A binder for this site on the DUF4352 domain-containing protein from Corallococcus faced a mixed chemical problem. Tryptophans and small aliphatic side chains lay among acidic and basic residues on strands and loops, so nonpolar surface had to be covered without burying unpaired charges.

Target sequence: MNPTPRIDLRPLLRRCLLLTGLVLMTPACGGDFDTFLERQRPPTELIELSASEPVVTRRLRVVAAVKPGTRTKVSWPYLSVKVSRTWANSEASGAEDIYPWLRVRLVNESEGDLRAEDVVAFGEQGWVRDAGLANSPGREDKADQFDVTYRVEFERQGPPSNGLIKLTWESYASVSSSGDRDEVEFTVTEL

Starting minibinder, 64 residues: MSKEEAFEEFYDLFKDVLSALPPDAYFQIIDDPDSGKLVVIFKDADGNKVKQIVLDGDEIRVED

Predicted starting complex, target first:
């Protein structure tokens, strides 16, 4: 239905301005807002998985600590892992398109808990995706410090073959703080 | 549902099926761009079909 030629757009424009104004007016409300600290670790390590060595693990220590003498608290850190992978079959003579697949697990070693799991297929199809794992924190645990070690497990699946899974991985971590960024020491270390 | 949304649900289904299979299972993908039909056949280590999933337009089917 075409609108009439004399439609008044002021109510619509006013609603848009109010929504825009609301978004713009809240960046600093007296220090009650959580601030985020972030650490990105770029993908620099190549990992190879073979049928004879199908499992590789890596460990990340995530530390968020409040500087002494402040009233600042920190939340449980968020951690995500992204995996980019390829398949290399040096004897690429197969009439069968049999590809391995990859299982990736994120484990909190301190508690022995599986936090996330993803599976990744290989193929030449553009629909196959990289793995993404995330450990989202609850917001009820705030403290002066969190010091958590995570294990990332990469496990090759599928029938035995001569090919290699080649993967790189990267991690992203963030933590919520009740105070300024300079009151928190935030580190992510590969052990 | 859009085609992109249907594919995302299909991909989630694919991962759910795959994650439940034993470590030595595998799969084959049949992608027919002319029909828009996407078929994934899951097999045990002996090559026996154990499950098939199909994305046909925006319809997702599971076939044992």

All structures and binding changes were computed predictions, not laboratory measurements.

## Variant 1

For this binder, p.Tyr11Arg with p.Pro23Ala was predicted to hinder binding severely. Binder Tyr11 had rested against target Trp127 and Arg129 and hydrogen-bonded to the latter's backbone, while loop residue Pro23 had shared a backbone hydrogen bond with target Gly158. No reliable pose emerged, perhaps because aromatic packing gave way to neighbouring positive charges.

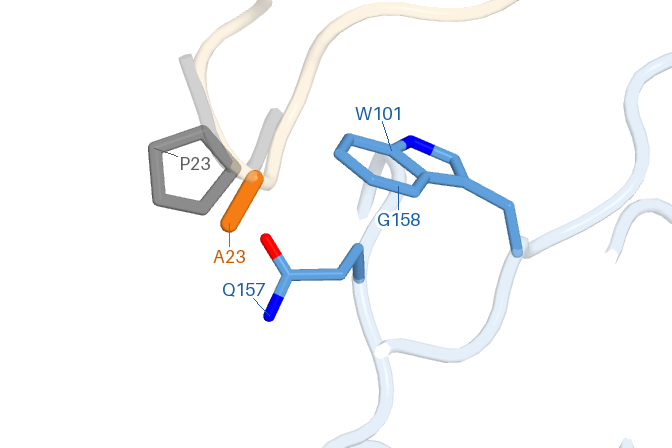
The p.Pro23Ala mutation overlaid on the earlier pose, with the old side chain gray, the new one orange, and target Trp101, Gln157 and Gly158 blue. These views use one predicted model apiece and draw its polar contacts as dashes; the description keeps to bonds found in a majority of the models.

## Variant 2

With p.Ser19Arg, p.Phe27Val and p.Asn48Lys, predicted engagement faded. Binder Ser19 had contacted target Arg103 and Val119, and Phe27 had lain against target Trp101 and Ala121; binder Asn48 had no consistent partner. The variant could not be placed confidently, leaving the cause unresolved.

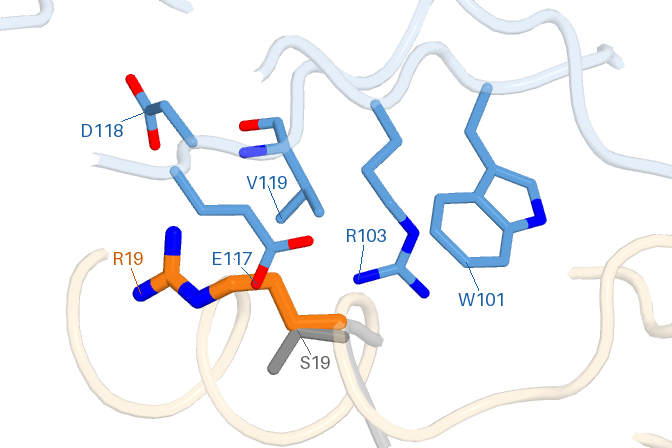
The p.Ser19Arg mutation on the earlier pose, near target Arg103, Asp118 and Val119.

## Variant 3

Introducing p.Ile29Phe and p.Asp58Asn raised predicted affinity. On the binder's first strand, Phe29 met target Gln125 and Trp127 as isoleucine had, and its ring plausibly suited the flat indole better. Binder position 58 stayed outside the interface, and Ser19 lost its packing against target Val119. This became the working design.

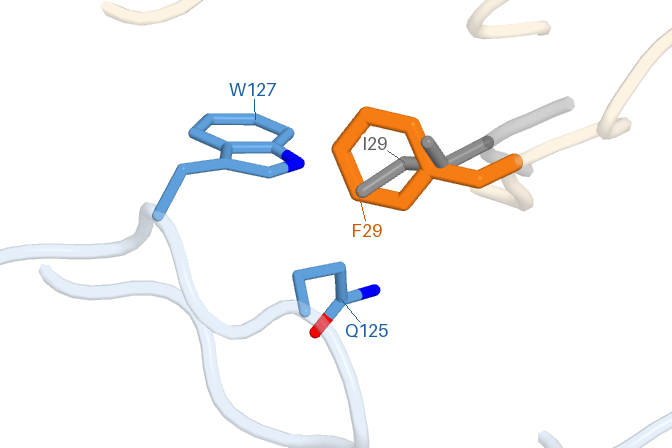
The p.Ile29Phe mutation beside target Gln125 and Trp127.

## Variant 4

Following p.Lys3Glu and p.Val50Ile, the binder was expected to bind far more weakly. Neither original residue, in the helix and third strand respectively, had steadily touched the target, and the new pose was uncertain. The contacts did not explain the loss.

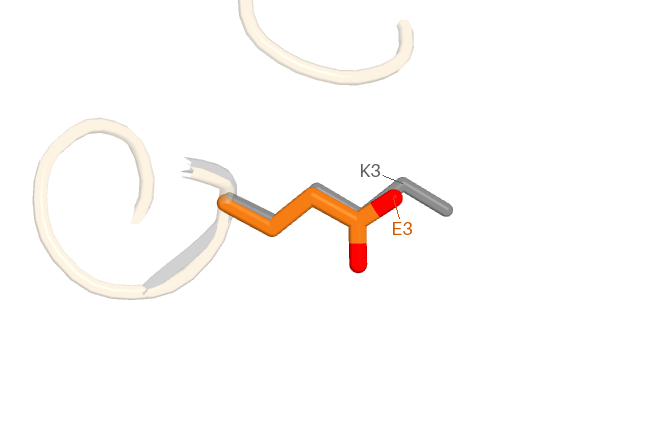
The p.Lys3Glu mutation on the earlier pose, with no target residue close enough to draw.

## Variant 5

Together, p.Lys3Glu, p.Ser19Lys and p.Leu38Ile were predicted to hinder binding greatly. Binder Lys19 kept the backbone bond to target Arg103 and reached Val119, while binder positions 3 and 38 remained unengaged. The pose shifted: despite gains elsewhere, binder Phe7 and Tyr11 left target Trp127, and binder Glu8 lost its salt bridge to target Arg129. Suspicion fell on p.Lys3Glu, shared with the previous variant, but it was not isolated.

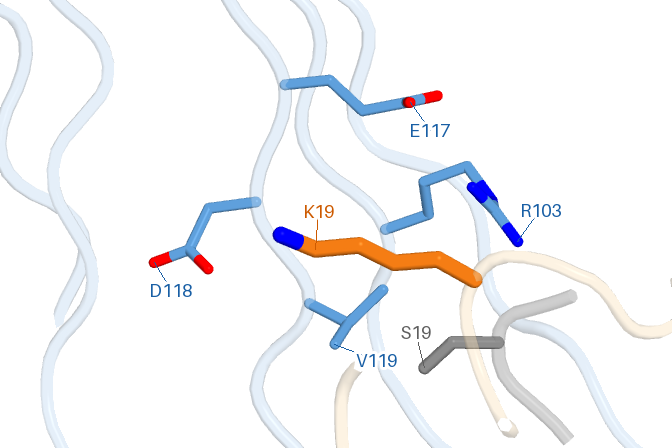
The p.Ser19Lys mutation with target Arg103, Glu117, Asp118 and Val119.

## Variant 6

With p.Phe7Leu, p.Leu18Phe and p.Ala25Met, modelled engagement faded sharply. In the binder's helix, Phe7 had touched target Trp127, and Leu18 had sat against target Trp101 and Val119. Binder Ala25 had bonded to that same Trp101 through its backbone. Two larger side chains might have crowded this tryptophan, though no dependable pose was available to check.

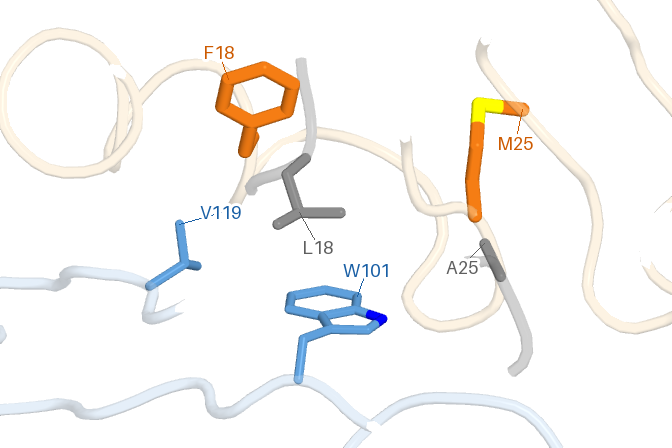
The p.Ala25Met and p.Leu18Phe mutations on the earlier pose, near target Trp101 and Val119.

## Variant 7

Introducing p.Ser19Lys, p.Asp24Thr and p.Ile53Leu raised computed affinity. Binder Lys19 retained the backbone bond to target Arg103, adding packing against Val119 and a hydrogen bond to the Glu117 backbone. Its long, amine-tipped chain seemed suited to this partly nonpolar, partly acidic strand. Binder position 24 still only grazed target Gly158 and Pro159, and binder position 53 had no partner. All three mutations were kept.

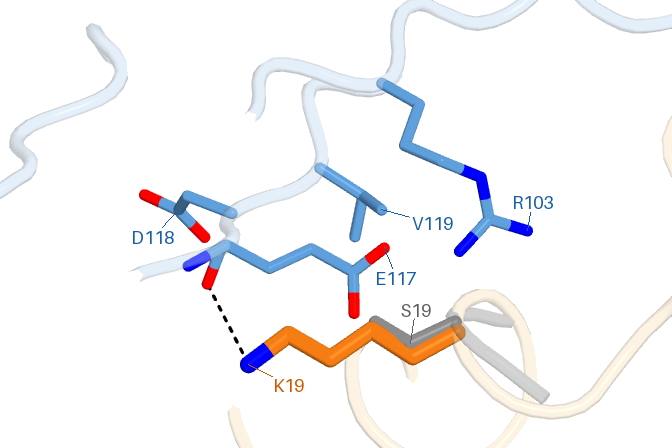
The p.Ser19Lys mutation beside target Arg103, Glu117, Asp118 and Val119.

## Variant 8

Following p.Phe14Tyr and p.Phe27Ala, predicted binding was much weaker. In the binder's helix, Tyr14 kept contact with target Ala121, reached Trp127 and hydrogen-bonded to the Phe122 backbone. Binder Ala27, however, lost target Trp101 and Ala121, and binder Leu21 lost its backbone bond to target Arg103. The new contacts apparently did not compensate, although neither mutation could be blamed alone.

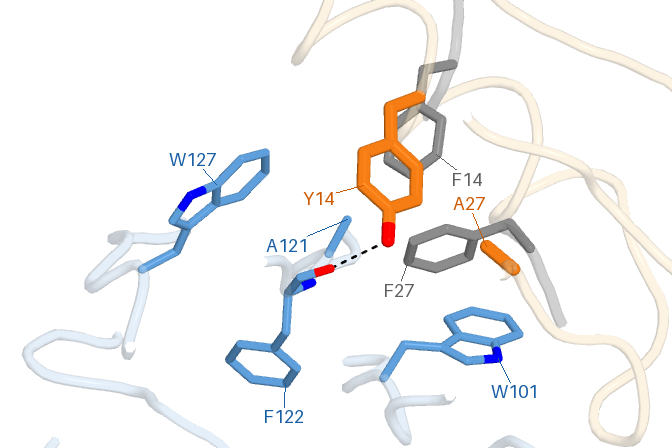
The p.Phe14Tyr and p.Phe27Ala mutations among target Trp101, Ala121, Phe122 and Trp127.

## Variant 9

For this binder, p.Ile30Tyr with p.Leu38Ile was predicted to help binding. Binder Ile30 had lacked a partner, whereas Tyr30 hydrogen-bonded to target Glu96, as did nearby binder Gln28. Binder position 38 lay against target Trp127 before and after. Offering donors to the acidic loop may have contributed, and both mutations entered the working design.

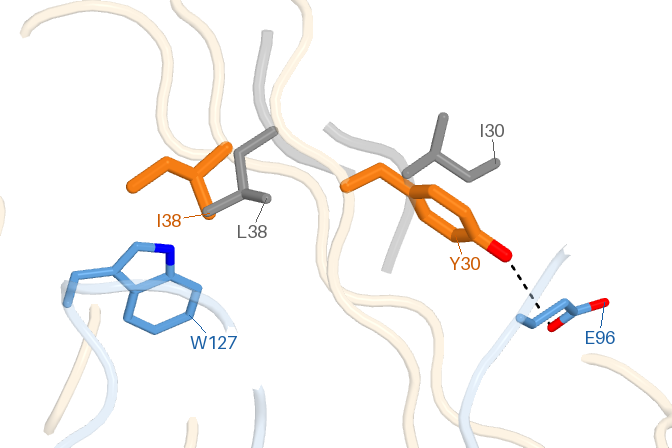
The p.Leu38Ile and p.Ile30Tyr mutations with target Glu96 and Trp127.

## Variant 10

With p.Phe29Met and p.Lys43Arg, engagement was predicted to fade. Binder Met29 still met target Gln125 and Trp127 but no longer reached Val128. On the binder's second strand, Arg43 lost the salt bridge that lysine had made with target Glu96, despite keeping the charge. Either loss could have mattered.

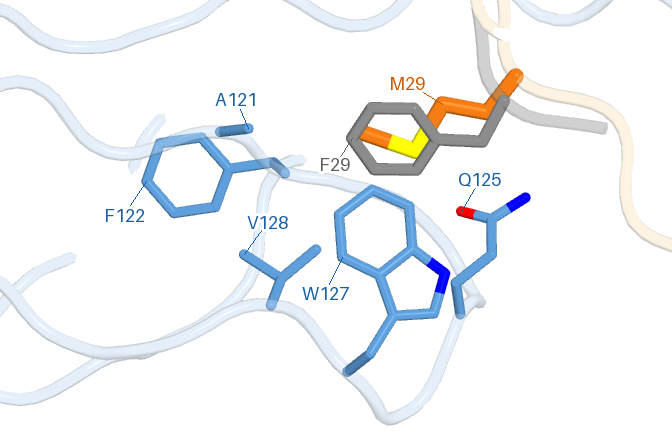
The p.Phe29Met mutation near target Gln125, Trp127 and Val128.

## Variant 11

Introducing p.Lys19Arg, p.Tyr30Phe and p.Lys43Arg lowered predicted affinity. Binder Arg19 gained a salt bridge to target Asp118 but gave up the bond to the Glu117 backbone. Binder Phe30, lacking a hydroxyl, and Arg43 both lost target Glu96. This second setback involving p.Lys43Arg suggested that lysine fitted better there.

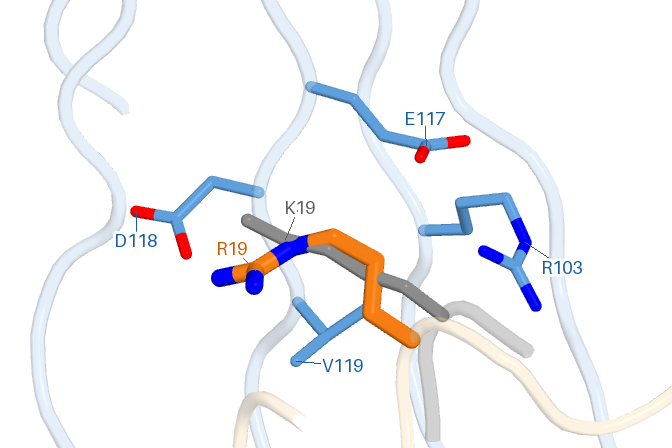
The p.Lys19Arg mutation beside target Arg103, Glu117, Asp118 and Val119.

## Variant 12

Following p.Phe27Pro, p.Asp56Glu and p.Asp64Asn, the binder was expected to bind more strongly. Binder Pro27 only brushed target Trp101, where phenylalanine had covered Trp101 and Ala121, and binder positions 56 and 64 remained unengaged. The contacts did not account for the gain; proline possibly restrained the backbone favorably, as valine and alanine could not. All three mutations were carried forward.

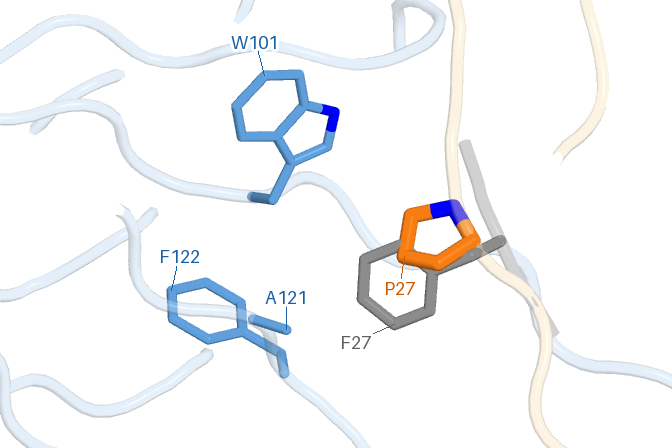
The p.Phe27Pro mutation near target Trp101, Ala121 and Phe122.

## Variant 13

The pair p.Gln28Asp and p.Tyr30Asp was predicted to be roughly binding-neutral. Both original residues had hydrogen-bonded to target Glu96, and binder Gln28 also to the target's Asp97 backbone. Neither aspartate held a contact, which suggested that these bonds were dispensable. The working design stayed unchanged.

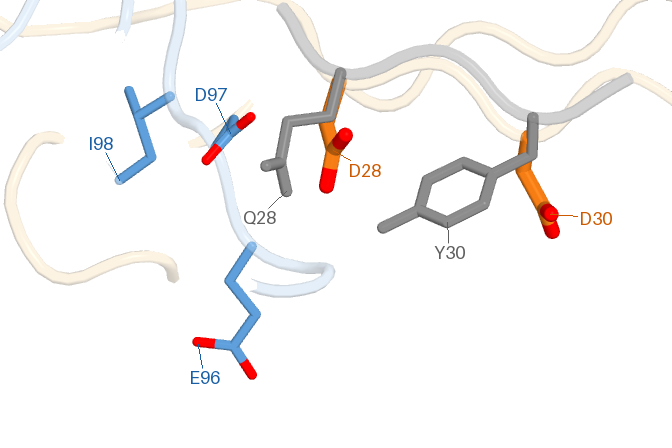
The p.Gln28Asp and p.Tyr30Asp mutations with target Glu96, Asp97 and Ile98.

## Variant 14

With p.Pro23Ile and p.Tyr26Gln, computed engagement fell steeply. Binder Ile23 preserved the backbone bond to target Gly158 and added contact with Gln157. Binder Gln26 retained target Pro159 but lost Ile98, and binder Leu21 released target Arg103. Losing aromatic coverage, loop rigidity or both might have been responsible.

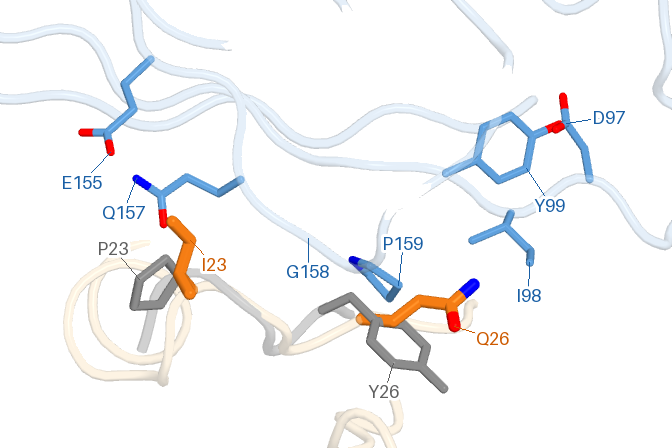
The p.Tyr26Gln and p.Pro23Ile mutations near target Ile98, Gln157, Gly158 and Pro159.

## Variant 15

Introducing p.Glu8Ile, p.Leu21Lys and p.Ile38Arg greatly lowered predicted affinity. The original residues had supplied, respectively, a salt bridge to target Arg129, a backbone bond to Arg103 and packing against Trp127. No trustworthy pose remained. Removing a charge pair and putting arginine into a nonpolar cluster were both plausible causes.

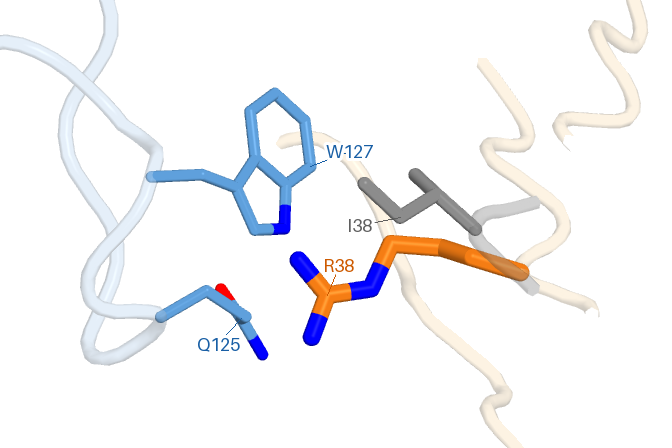
The p.Ile38Arg mutation on the earlier pose, beside target Gln125 and Trp127.

## What the predictions favored

Variant 12 was the best design overall, with predicted binding far better than at the start. It carried the mutations of variants 3, 7 and 9 alongside its own.

Final sequence: MSKEEAFEEFYDLFKDVLKALPPTAYPQFYDDPDSGKIVVIFKDADGNKVKQLVLEGNEIRVEN

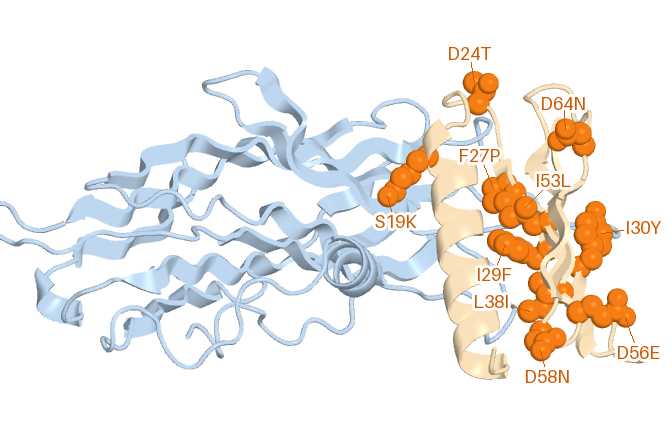
The final complex, with the target pale blue, the binder pale orange and side chains that differ from the start as orange spheres.

The predictions favored surrounding target Trp127 with aromatic binder residues at 7, 11 and 29 and aliphatic ones at 38 and 40. Binder Phe14 covered target Ala121, Leu18 met target Trp101 and Val119, and Tyr26 spanned target Ile98 and Pro159. Around this packing, binder Glu8, Lys15 and Lys43 paired with target Arg129, Asp118 and Glu96, respectively, while binder Lys19 reached the target's Glu117 backbone. The binder's backbone at 19, 21, 23 and 25 supplied further hydrogen bonds. Proline could replace the aromatic ring at binder position 27, and the donors at 28 and 30 appeared optional.

The predictions disfavored variants with charges at binder positions 11 or 38, extra bulk at 18 and 25, no aromatic ring at 26 or 29, glutamate at 3 or arginine at 43. Because every mutation came with others, each of these preferences remained an inference.